Mutational analysis of a minibinder against NAD kinase

The binder covers a broad surface of NAD kinase from Corynebacterium glutamicum, made of largely hydrophobic strands, the helices beside them and their connecting loops. In the starting model, the 90-residue minibinder pairs its first and third strands with target strands and lays two helices against the surrounding side chains. All structures and binding effects here are computed, and only experiments could confirm them.

Target sequence: MAAKLLDDAGIDVRVLINDADDPIAEHSVLGRFTHVRHAADAADGAELVLVLGGDGTFLRAADMAHAVDLPVLGINLGHVGFLAEWESDSLEEALKRVIDRDYRIEDRMTLTVVVLDGGGEEIGRGWALNEVSIENLNRRGVLDATLEVDARPVASFGCDGVLISTPTGSTAYAFSAGGPVLWPELDAILVVPNNAHALFTKPLVVSPKSTVAVESNSDTSAAMAVMDGFRPIPMPPGSRVEVTRGERPVRWVRLDSSPFTDRLVSKLRLPVTGWRGPQKQAENKDPRSAG

Starting binder: SRRRREKFRDFFRRVRRAARNPGSREDLVEILKILIEFARWLNDDDDDDDDDDTFLIVIRKRDRDGGWALTFSRYYDDDGDVAFFRLTVR

Mutations are always in the binder. Each mutant is made from, and compared with, the incumbent, meaning the best design so far.

(1) D78->P ranks better and becomes the incumbent. Neither residue at this loop position makes steady contact with the target. Elsewhere, binder K61 no longer sits near the like charge of target R101. Proline may stiffen the loop, but no direct contact explains the gain.

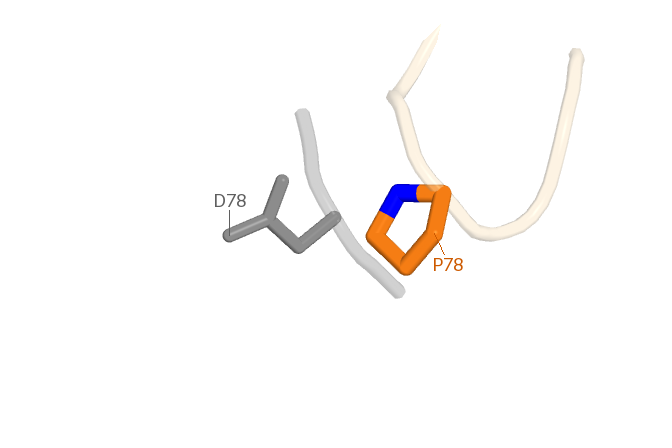
The D78->P site, with no target residue close enough to draw; close-ups show old side chains in gray, new ones in orange and target residues in blue. Here and below, any dashes link polar atoms that lie close in one sampled model; only those that persist from model to model count as bonds in the text.

(2) R60->W with R90->L ranks far worse and is dropped. In the incumbent, R60 on strand 1 hydrogen-bonds to the backbone of target A42 and D44 and lies against G45 and A46, while the binder's terminal R90 only grazes target G10. The mutant cannot be placed reliably. A rigid indole may suit this backbone-lined site poorly, although the mutations are not separated.

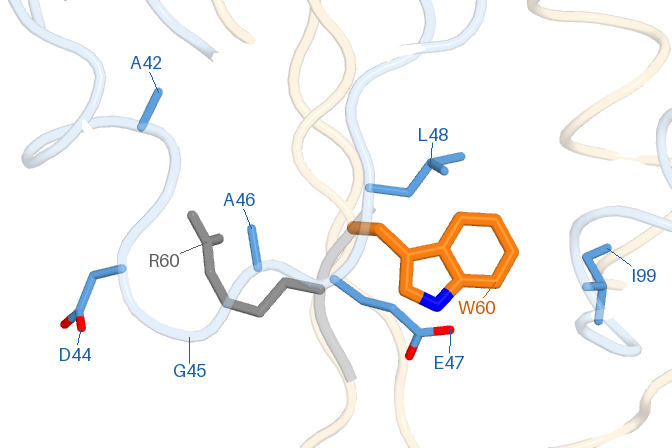
R60->W laid onto the earlier design's pose, near target A42, D44, G45 and A46.

(3) With F8->N, E26->D, D79->E and A83->H, computed binding goes down, and the incumbent stays. Binder F8 on helix 1 rests against target I24 and H27, whereas the other positions touch the target lightly or not steadily. The mutant's placement is uncertain, so loss of that aromatic packing is only one possible cause.

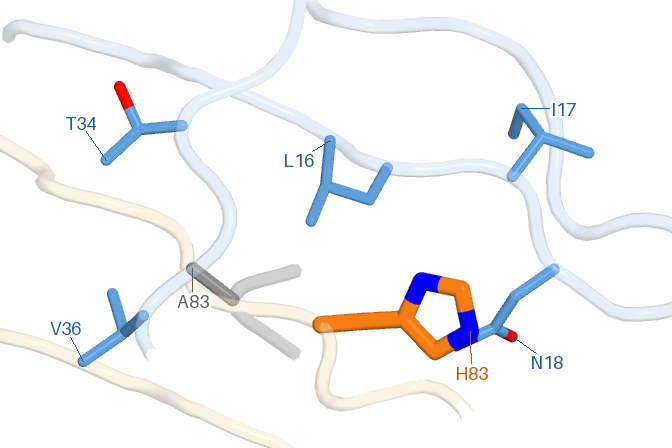
A83->H laid onto the earlier design's pose, near target L16, I17, N18 and V36.

(4) K33->L, V58->F, R60->K and K61->R are together predicted to be helpful, and all are kept. On helix 2, binder L33 trades a salt bridge with target E92 for wider packing against L91, E92 and L95. On strand 1, F58 settles among target A42, A43, A46, V49 and L70, a nonpolar pocket that valine hardly reaches. Binder K60 stays against target G45 and A46, here without arginine's hydrogen bonds. Binder R61 gains a salt bridge with target E47 and a hydrogen bond to the I99 backbone, despite approaching the positive R101. Fuller packing and the new charge pair may both contribute.

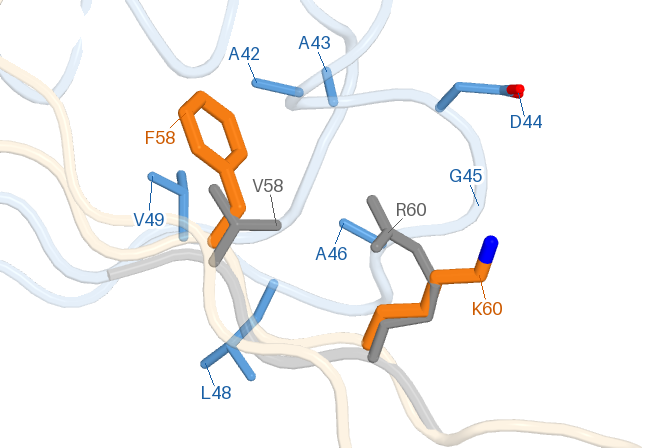
V58->F and R60->K beside target A42 to A46, L48 and V49.

(5) The mutant combining I57->V, G80->R, F84->Y and R86->L is expected to be a much weaker binder and is set aside. On strand 1, V57 keeps its backbone pairing with target L50 but no longer reaches L52. On strand 3, R80 makes no steady contact, Y84 meets target L16, and L86 contacts target V36 and A42 while losing the backbone bond to R14. The hydrogen bond from binder Y75 to target D63 also disappears. Thinner packing and disturbed strand pairing are both plausible causes.

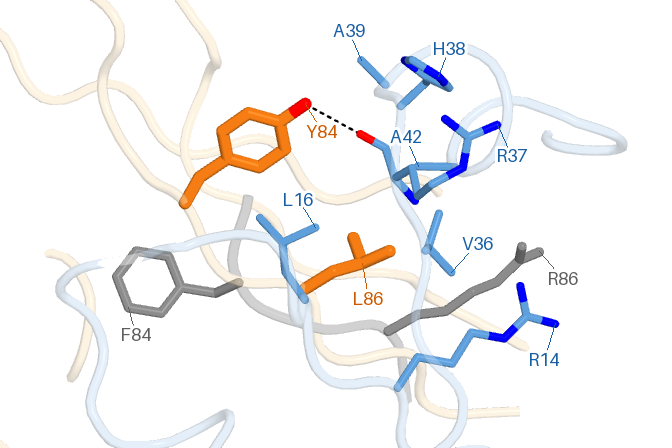
R86->L and F84->Y, with the old binder laid onto the new pose, near target R14, L16, V36 and A42.

(6) I57->Y alone ranks far worse and is not kept. The binder's isoleucine pairs its backbone with target L50 and nestles against L50 and L52. Tyrosine yields no dependable model of the complex, suggesting that its ring is too large or its hydroxyl too polar for this site.

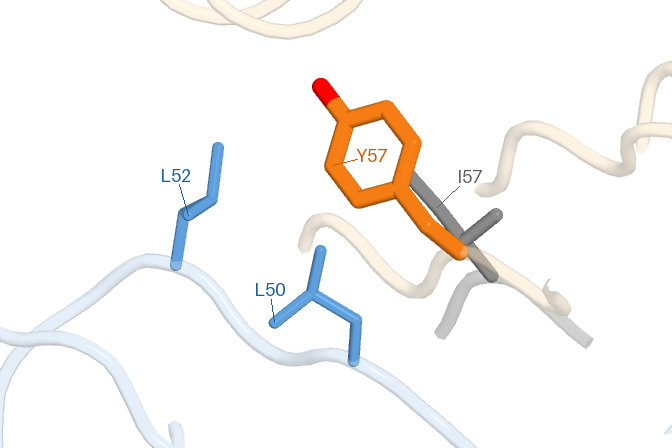
I57->Y beside target L50 and L52.

(7) F8->M with F12->I leaves computed binding about the same, and the incumbent is retained. On helix 1, F8 has no steady contact at this stage and F12 merely brushes target V13. Neither replacement engages the target steadily. The binder shifts, gaining contact with target T57 and V13 elsewhere and losing one with L6, changes that may offset each other.

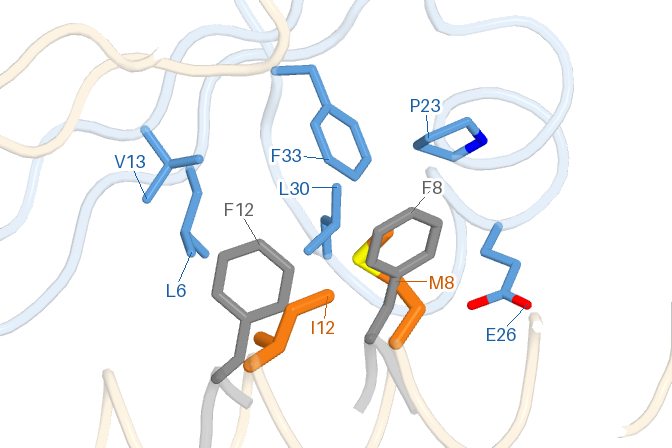
F12->I and F8->M near target L6, V13, P23 and F33.

(8) L33->I is predicted to be harmless but brings no gain, so leucine stays. Isoleucine still touches target E92 and L95 but loses L91, which suggests that this position need not reach L91.

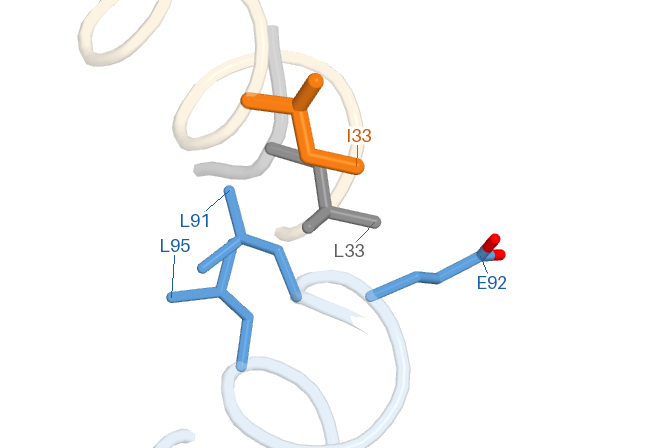
L33->I beside target L91, E92 and L95.

(9) With V29->L, G80->S and D81->L, computed binding goes up, giving a new incumbent. On helix 2, the longer L29 adds target E92 and I99 to valine's contacts with L95 and K96. On strand 3, S80 has no steady partner, while L81 forms a backbone hydrogen bond to target N18. Helix 1 also gains contact with target A2 and L6. Better coverage of the target helix is a reasonable explanation, though no mutation is isolated.

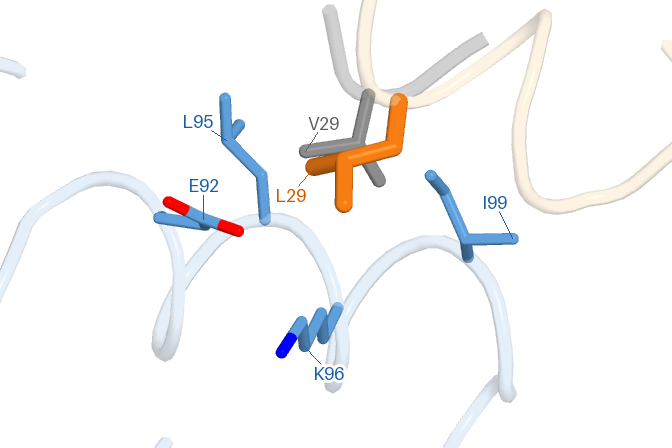
V29->L beside target E92, L95, K96 and I99.

(10) K60->L is predicted to be very harmful and is discarded. The binder's lysine lies along target G45 and A46, and with leucine the binding mode becomes uncertain. Together with mutant 2, this suggests that the target loop prefers a flexible, positive side chain able to donate hydrogen bonds to its backbone carbonyls.

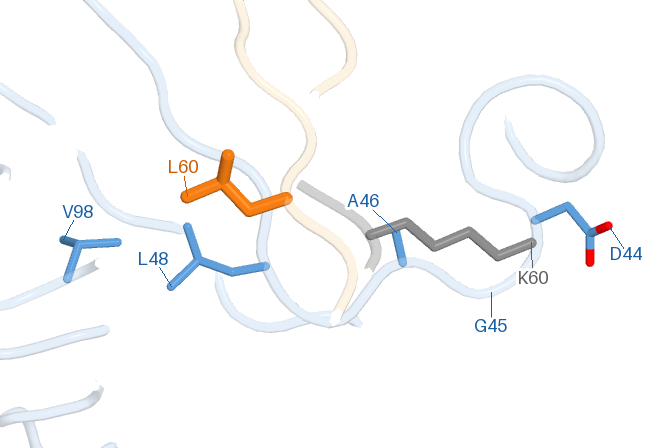
K60->L beside target D44, G45 and A46.

(11) A39->Y, F58->R and R90->Q together rank far worse, leaving the incumbent in place. Beforehand, binder A39 on helix 2 skims target L52 and L77, binder F58 fills its nonpolar pocket, and binder R90 now forms a salt bridge with target D7. No reliable arrangement emerges for the mutant. Burying a charge at position 58 is a likely cost, but crowding by tyrosine or loss of the salt bridge could also matter.

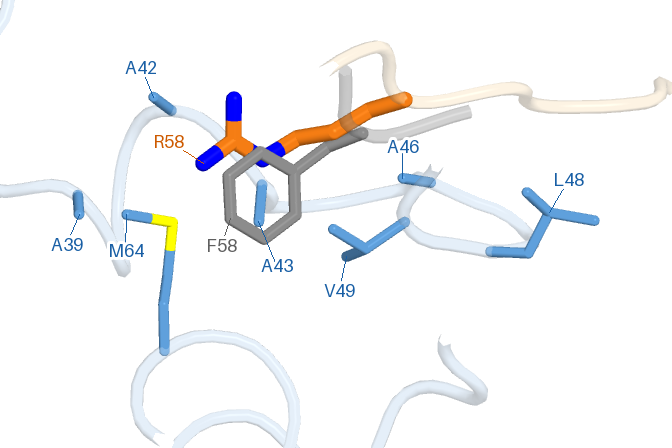
F58->R among target A42, A43, A46, V49 and M64.

(12) L56->V with T71->D is expected to give a stronger binder, and both are carried forward. On strand 1, V56 retains leucine's contacts with target V49, V51 and M64. On strand 2, D71 loosens threonine's contact with target A42 and lightly touches R37. Elsewhere, binder D52 and T54 gain hydrogen bonds to the target's D55 backbone and R60, respectively. The mutated positions' own contacts explain little, so the benefit may be indirect.

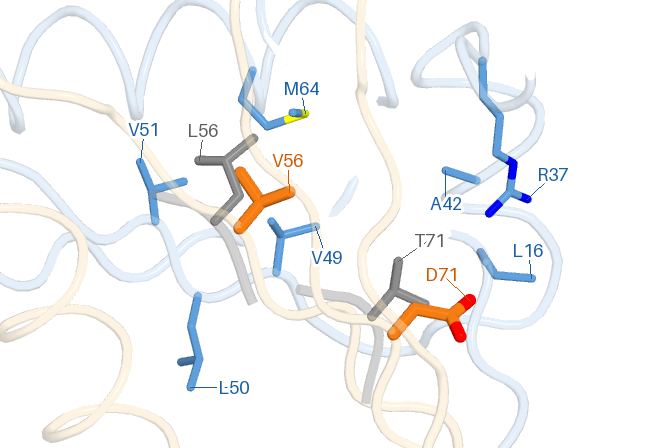
L56->V and T71->D near target R37, A42, V49, V51 and M64.

(13) L32->Y sends computed binding sharply down and is rejected. The leucine on binder helix 2 sits against target I99, while the mutant has no trustworthy placement. A bulkier, partly polar side chain probably fits badly between the helices.

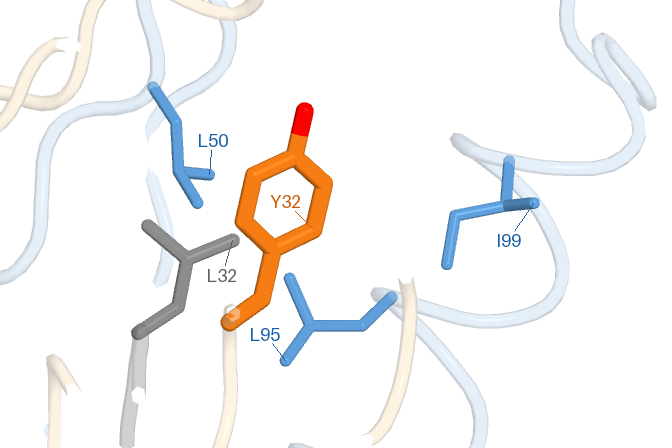
L32->Y near target L50, L95 and I99.

(14) F38->L, R64->E, L81->E and L87->M rank far worse as a group and are not adopted. Binder positions 38 and 64 have no steady target contact before or after. On strand 3, L81 by now pairs its backbone with target R37 and contacts A39 and M64, whereas E81 only leans against target R37. Binder position 87 moves from target V13 to I11, and the binder's P78 and D79 lose their hydrogen bonds to target A39 and H38. Loosening of this region may explain the drop, though an effect on the binder's fold is also possible.

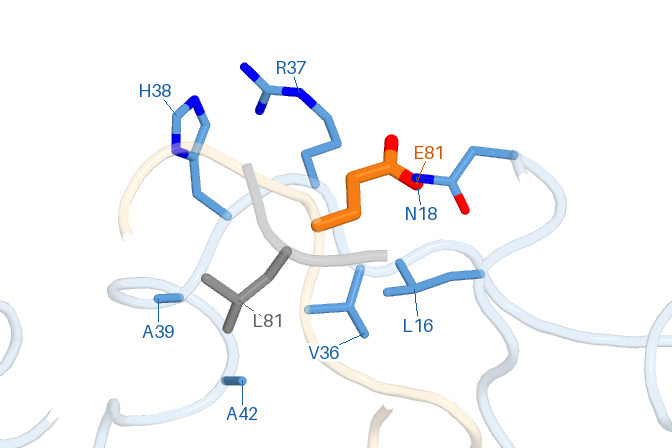
L81->E near target R37, H38 and A39.

The best design overall is mutant 12, which ranks far better than the start and has a confidently predicted interface. It carries V29->L, K33->L, L56->V, V58->F, R60->K, K61->R, T71->D, D78->P, G80->S and D81->L.

Final binder: SRRRREKFRDFFRRVRRAARNPGSREDLLEILLILIEFARWLNDDDDDDDDDDTFVIFIKRRDRDGGWALDFSRYYDPDSLVAFFRLTVR

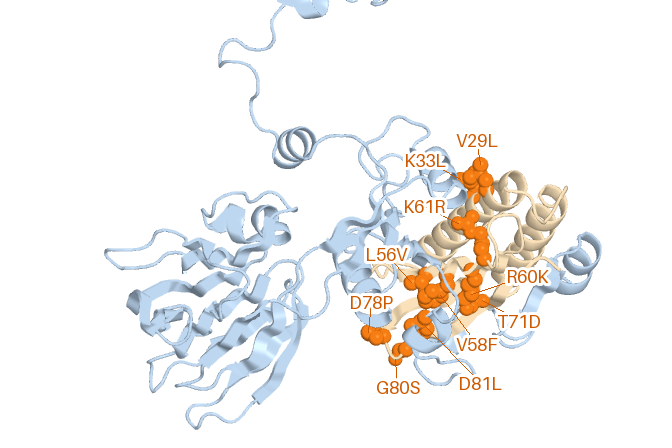
The final complex, with the target in pale blue, the binder in pale orange and side chains that differ from the start as orange spheres.

Against this target, the predictions favor backbone pairing along binder strands 1 and 3, supported by closely fitted nonpolar side chains. Single mutations give the clearest evidence: isoleucine at binder position 57 against target L50 and L52, leucine at 32 against target I99, a flexible positive residue at 60 beside target G45 and A46, and proline in the loop at 78. Grouped mutations also support phenylalanine at 58, arginine at 61 near target E47, and leucine at 29, 33 and 81, with isoleucine serving about as well at 33. The predictions disfavor tyrosine at binder positions 32 and 57 and hydrophobic replacements at 60. Less certainly, they argue against a charge at 58, a shorter side chain at 57, and changes that break the backbone pairing of strand 3.